Mutating a nanobody against a dTDP-4-dehydrorhamnose 3,5-epimerase family protein from Bacteroidales

Target sequence: MDKITTIEGVSLSPLKQFVDERGAVFHVFRKLPDISQVEEVYISKVNFGVIKGWKKHSIMTQRFTVPYGAMEIVLFDDRNDSKTKGMFNRILLNDHDSYKQLIVPPNVWYAFRALSKEYSLLLNVADLIHDPKESEILPINTHLISYTWANIK

Starting nanobody, numbered sequentially along the chain: DVQLVESGGGSVQAGGSLRLSCAASGRGFSVRNMAWFRQAPGKEREFVVAINLGSGSASYADSVKGRFTISVDNAKDTVYLQMNSLKPEDTAVYYCAAVVRFLSTGIHRKYWGLGTQVTVSS

Here is the predicted structure of the unmutated complex.
């Protein structure tokens, strides 16, 4: 049984959507005191039901938003001095009733799965240019991170 | 509040060595990771090395592997970057970064130093 909680240091920030008869404007970034530098912004396109992860950054702070579709985002805490060590954080983000920015601090594992057809988009506002030597990767089926991915209904 | 104090920059001929240091000071936090980045004129800031202060595990950019060595003094929240076999392409401003965890809130935050110039002449 997975232990689900809000992991220490993880937070959600509101983001605005302005909708009218022509469409909508989605905010994707709001300047905060702790993100005075934005170094890289990219979109991960994820096909329905596909899981990407596990990945952990040692220095980068990431801000995830789902501007199209819906995603299950799962965080895992293996930090030795954390109050939430050994626990998971499950976050559902989408482009309508759960439109928020998820702030993922360094040293926290993450993975995500697209929940809507045909694909979903995850936008990452990163405070560091991506470098493979700054991150670690584990297979999604690793025994080191035992998360149960429920069937999509 | 957290402050990063860098030192050790300067000028050296190709093939020479320099040692940079970066100390994190303040109260109410623990330092989790420290890293060095560099930026040459007209170029993007690039990753050089990061170290996990708990485990001592370090990861280096390919361009410096074998030439640069990071070490840590956990008692002082200080890291050192020994730069050997320096090349003109190592010329850049070197920035220290630290990821800290605030003890009272558990919030992680990244801090940057002001940078120190390293110049390698041929």
């Amino acid at each position: 049984m997975d232990k689900i909680t809000t992991i220490e240091g993880v937070s959600l920030s509101p983001l605005k959507q302005f909708v009218d008869e022509r469409g909508a404007v989605f905010h994707v970034f709001r300047k905060l005191p702790d993100i005075s530098q934005v170094e890289e912004v990219y979109i991960s396109k994820v096909n329905f039901g596909v899981i990407k992860g596990w990945k952990k950054h040692s220095i980068m702070t990431q801000r995830f938003t789902v501007p199209y579709g819906a995603m299950e985002i799962v965080l895992f805490d293996d930090r030795n001095d954390s109050k939430t060590k050994g626990m998971f954080n499950r976050i559902l983000l989408n482009d309508h009733d759960s439109y928020k920015q998820l702030i993922v601090p360094p040293n926290v594992w993450y993975a995500f799965r697209a929940l809507s057809k045909e694909y979903s988009l995850l936008l990452n506002v990163a405070d560091l240019i991506h470098d493979p030597k700054e991150s670690e990767i584990l297979p999604i089926n690793t025994h080191l991170i035992s998360y149960t991915w429920a069937n999509i209904k | 509040d957290v402050q990063l104090v860098e030192s050790g920059g300067g000028s050296v001929q190709a093939g020479g060595s320099l040692r940079l240091s970066c100390a994190a000071s303040g109260r109410g936090f623990s330092v989790r990771n420290m890293a060095w980045f560099r930026q040459a004129p007209g170029k993007e800031r690039e990753f050089v090395v990061a170290i996990n202060l708990g485990s001592g595990s370090a990861s280096y950019a390919d361009s410096v592997k074998g030439r640069f060595t990071i070490s840590v003094d956990n008692a002082k929240d200080t890291v050192y970057l020994q730069m050997n076999s320096l090349k003109p392409e190592d010329t850049a401003v070197y920035y220290c970064a630290a990821v800290v965890r605030f003890l009272s809130t558990g919030i992680h935050r990244k801090y940057w130093g002001l940078g120190t110039q390293v110049t390698v002449s041929s």

All structures and binding effects here were predicted from computer models, and none was measured.

Step 1. The nanobody was mutated from N to Y at position 33 in CDR1 and G to Q at position 106 in CDR3. N33 had rested against target S58 and hydrogen-bonded to target N107, while G106 had grazed target E8 and G9. There was reason to expect weaker binding, and the starting design remained the running best. No reliable binding arrangement emerged, and neither mutation could be blamed individually.

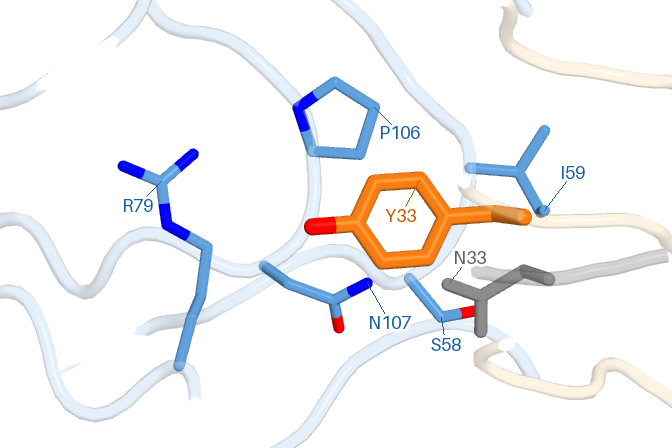
N to Y at position 33 near target S58 and N107, with the old side chain gray, the new one orange and target residues blue. Dashes in these pictures mark polar contacts in a single prediction; the description keeps to bonds found in a majority of the models.

Step 2. A to Y at position 35 replaced a CDR1 methyl group lying against target I59. The mutation pushed predicted binding downward and was dropped. The model could not place the variant with confidence, perhaps because a ring needed more room than I59 left.

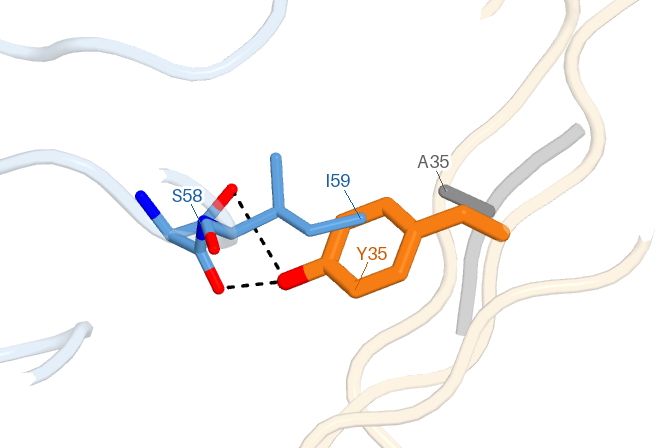
A to Y at position 35, with target S58 and I59.

Step 3. S to N at position 59 in CDR2 accompanied R to E at position 101 in CDR3. S59 had touched target K133 and hydrogen-bonded to its backbone, and R101 had formed a salt bridge with target E8. Computed affinity turned out lower, so both were discarded. The complex was uncertain. Charge reversal beside E8 was a plausible cause, though not separately tested.

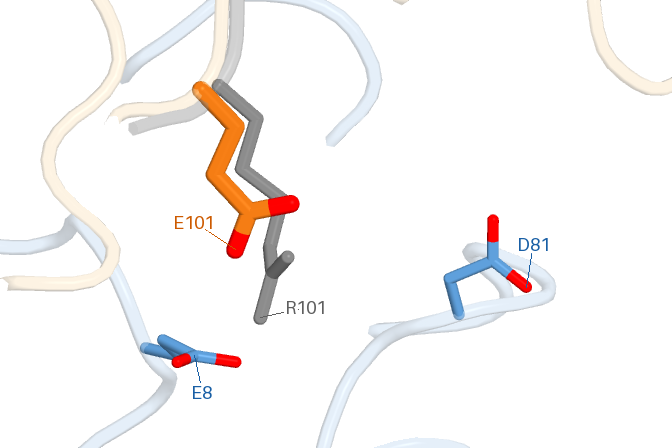
R to E at position 101, with target E8 and D81.

Step 4. N to E at position 33 came with I to V at position 107 in CDR3. N33 had contacted target S58 and N107, whereas I107 had only brushed target G9. The pair showed impaired binding in the prediction and was set aside. No dependable arrangement was found, though a longer, charged side chain might have disrupted the asparagine's hydrogen bonding.

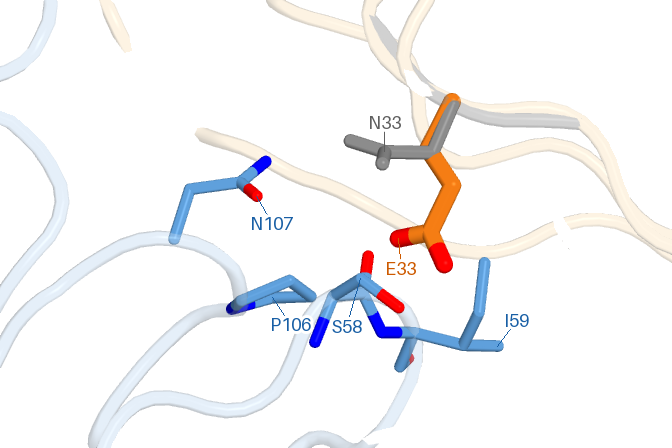
N to E at position 33, overlaid on the earlier complex near target S58 and N107.

Step 5. G to Y at position 106 and R to W at position 109 altered CDR3, where G106 had skimmed target E8 and G9 and R109 had leaned on target D34. Binding was expected to weaken, and the starting design stayed. The variant's placement was unresolved, leaving it unclear whether either large ring was tolerated.

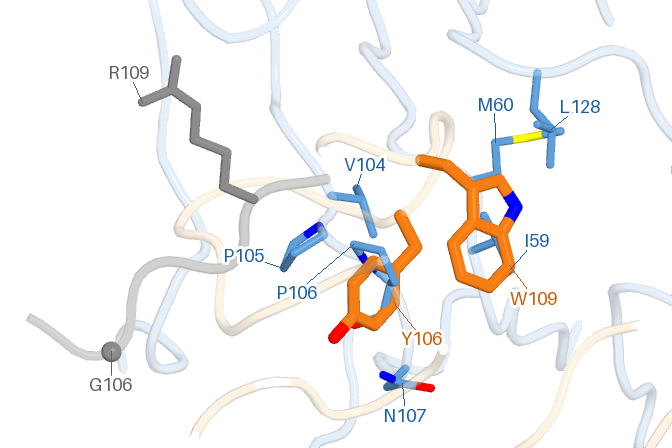
G to Y at position 106 and R to W at position 109, overlaid on the earlier complex with target residues including I59, P106 and L128.

Step 6. R to Y at position 32 replaced a CDR1 arginine that had paired with target D81 but also sat near the positive target R79. This pushed predicted binding sharply upward, and the variant became the running best. Y32 lay against target R79 and N107 and hydrogen-bonded to the backbone of target N80. Trading repulsion for an aromatic face, a good partner for arginine, apparently outweighed losing the salt bridge, N33's packing against target S58 and the hydrogen bond from binder H108 to R79.

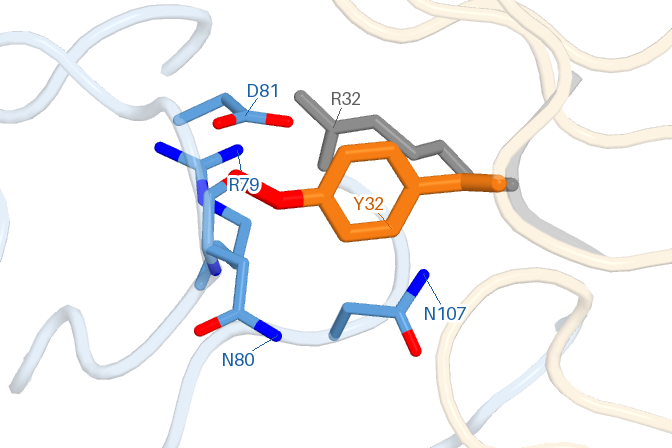
R to Y at position 32, with target R79, N80, D81 and N107.

Step 7. I to K at position 107 changed a residue that had no persistent target contact in the running best. Modelled affinity turned out much lower, and isoleucine was retained. The lysine made no lasting contact either, so the contacts did not explain the loss.

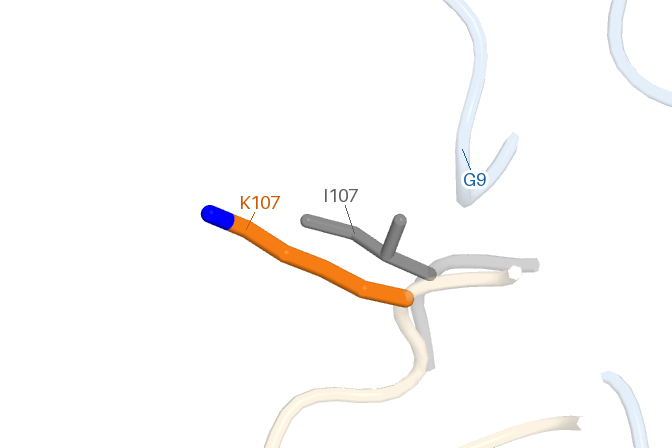
I to K at position 107, with target G9.

Step 8. G to E at position 106 added an acid where glycine had lightly touched target E8. The complex showed impaired binding in the model, and the mutation was rejected. E106 met target E8 and K83, bringing like charges together at E8. Binder H108 regained its hydrogen bond to target R79, but Y32 lost its bond to target N80. Repulsion may have added to a more general cost of replacing a flexible glycine.

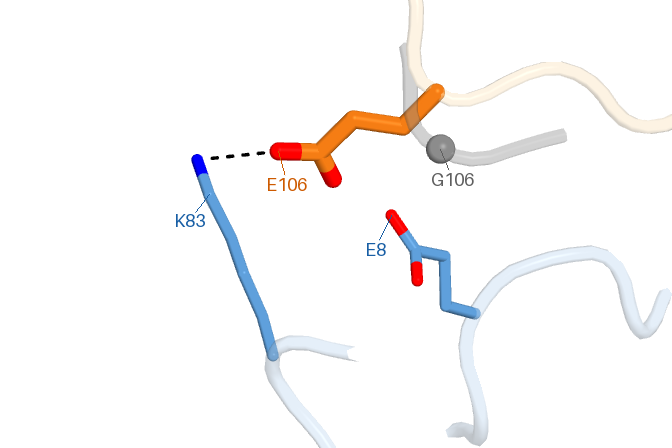
G to E at position 106, with target E8 and K83.

Step 9. N to T at position 33 was combined with A to K at position 50 in CDR2. N33 had hydrogen-bonded to target N107, and A50 had sat against target I59. There was reason to expect far weaker binding, and neither was kept. T33 only grazed target S58, I59 and N107, while K50 touched and hydrogen-bonded to S58. Binder F47 lost contact with target E134, and binder K110 lost its bond to the I59 backbone. The new hydrogen bond seemingly could not offset this wider disturbance.

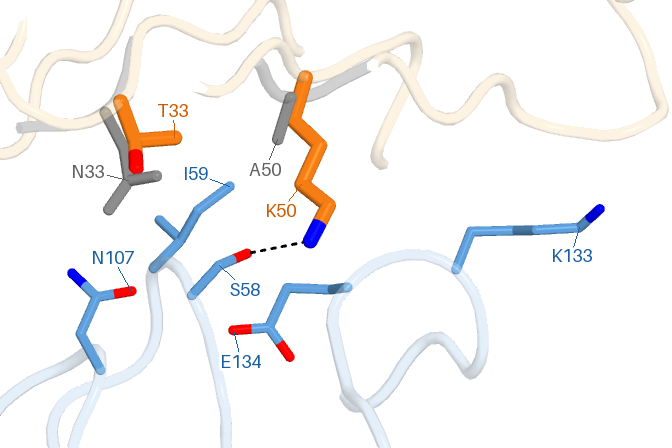
A to K at position 50 and N to T at position 33, with target S58, I59, N107, K133 and E134.

Step 10. Y to V at position 32 removed the side chain that had contacted target R79, N107 and the N80 backbone. Predicted binding moved downward, so tyrosine stayed. V32 scarcely reached N107, although binder N33 gained packing against target S58 and I59. Valine, too, was uncharged, which suggested that tyrosine offered more than relief from repulsion.

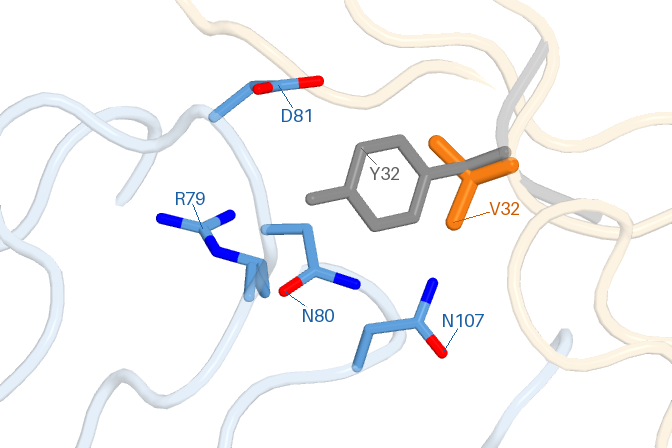
Y to V at position 32, with target R79, N80, D81 and N107.

Step 11. Y to G at position 32 was paired with R to N at position 101. Y32 had engaged target R79, N80 and N107, while R101 had formed a salt bridge with target E8 and a hydrogen bond to the target's D81 backbone. Computed affinity turned out far lower, and the running best stood. G32 held no stable contact and N101 merely brushed D81. Both were probably too short, though their shares of the loss were unknown.

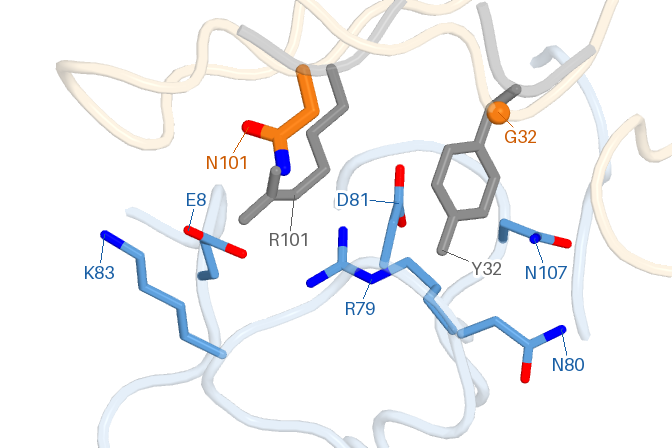
R to N at position 101 and Y to G at position 32, with target residues including E8, R79, D81 and N107.

Step 12. H to L at position 108 replaced a CDR3 ring resting on target R79. The variant showed severely impaired binding in the prediction and was discarded. It could not be positioned reliably, but branched leucine plausibly suited arginine's flat charged group less well than a ring did.

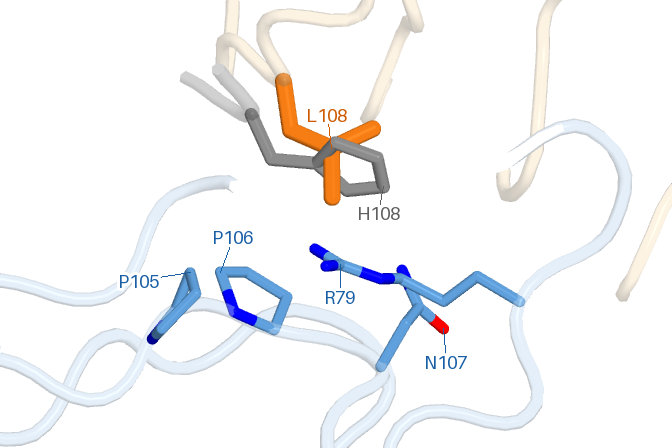
H to L at position 108, with target R79, P105, P106 and N107.

Step 13. S to G at position 59 removed the side chain of a residue hydrogen-bonded to the backbone of target K133. Binding was expected to be much weaker, and serine was kept. G59 made only glancing contact with K133, suggesting that the small hydroxyl side chain had been an important anchor.

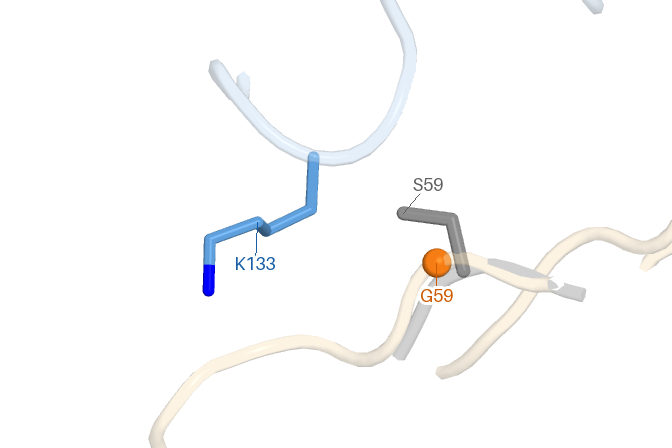
S to G at position 59, with target K133.

Step 14. V to E at position 99 altered a CDR3 residue nestled against target I59 and P106. This drove predicted binding steeply downward, and it was not adopted. No trustworthy complex emerged. Glutamate's length and charge both seemed ill suited to this nonpolar spot.

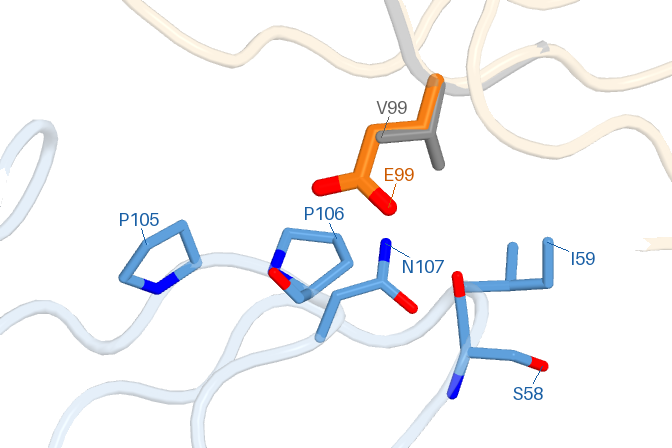
V to E at position 99, overlaid on the earlier complex near target I59 and P106.

Step 15. G to L at position 106 placed a nonpolar side chain where glycine had grazed target E8. Modelled affinity turned out lower, and glycine remained. L106 lay against E8, binder N33 regained target S58, and binder H108 engaged target P105 and hydrogen-bonded to target R79. However, binder R101 lost its bond to the target's D81 backbone. Every replacement of G106 had fared worse, hinting that the loop needed glycine's small size or flexibility.

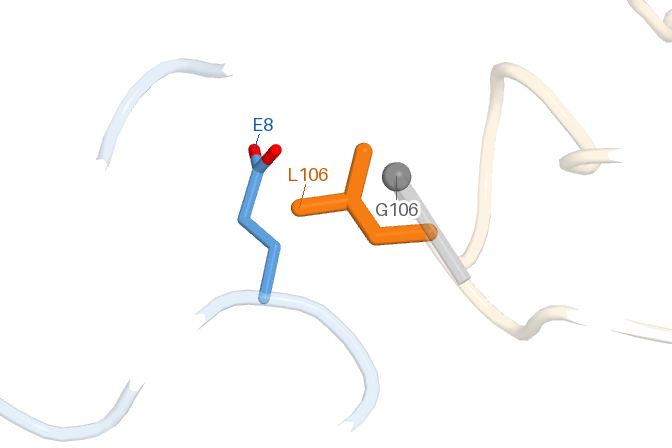
G to L at position 106, with target E8.

Step 16. V to L at position 99 lengthened the side chain touching target I59 and P106. The complex showed greatly impaired binding in the model, so valine was retained. The arrangement was again uncertain. Since leucine was also nonpolar, size or shape probably mattered here.

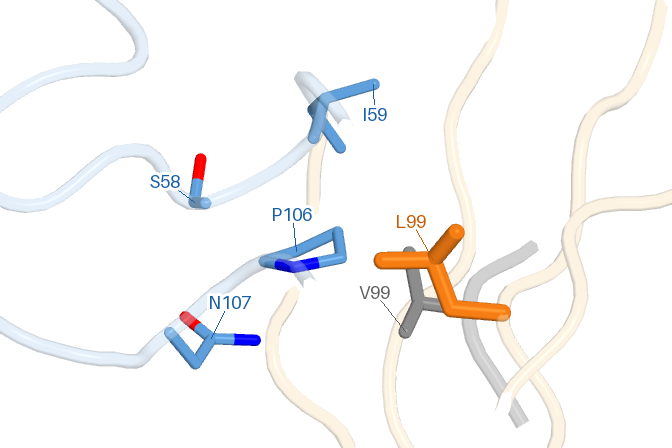
V to L at position 99, with target S58, I59, P106 and N107.

Step 17. T to R at position 105 and H to F at position 108 changed CDR3, where T105 had brushed target E8 and H108 had rested on target R79. There was reason to expect stronger binding, and this variant became the running best. R105 just reached target K83, while F108 lay against target R79 and S82 and hydrogen-bonded through its backbone to E8. Binder N33 gained a bond to the target's S58 backbone, although Y32 lost its bond to target N80, and A50 and V99 lost contact with target I59. Unlike leucine, phenylalanine preserved a ring beside R79, a plausible advantage, but neither mutation was tested alone.

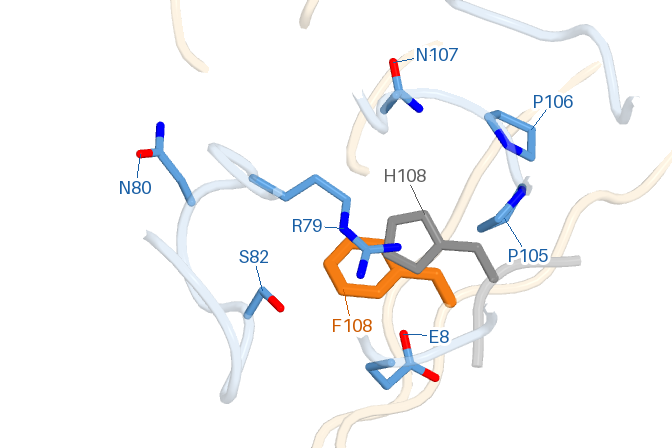
H to F at position 108, with target residues including E8, R79 and S82.

The best design overall carried R to Y at position 32, T to R at position 105 and H to F at position 108. Its interface was confidently modelled, and it was predicted to bind far better than the starting nanobody.

Final sequence: DVQLVESGGGSVQAGGSLRLSCAASGRGFSVYNMAWFRQAPGKEREFVVAINLGSGSASYADSVKGRFTISVDNAKDTVYLQMNSLKPEDTAVYYCAAVVRFLSRGIFRKYWGLGTQVTVSS

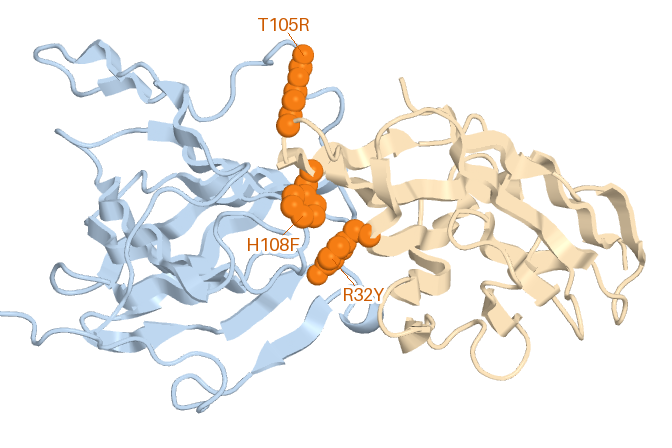
The final complex, with the target pale blue, the binder pale orange and the side chains differing from the start as orange spheres.

The predictions favored aromatic rings at binder positions 32 and 108, both against target R79. They also favored keeping compact A35 and V99 by target I59 and P106, and S59 at the target's K133 backbone. N33 and R101 supplied hydrogen bonds, though they were only mutated alongside other residues. Untested support came from binder F37 and W112 on target L128, F47 on target D131, K133 and E134, and salt bridges from binder D62 to target K133 and binder K110 to target D127. The predictions disfavored positive charge at binder positions 32 and 107, larger side chains at 35 and 99, leucine at 108, and replacing glycine at 106.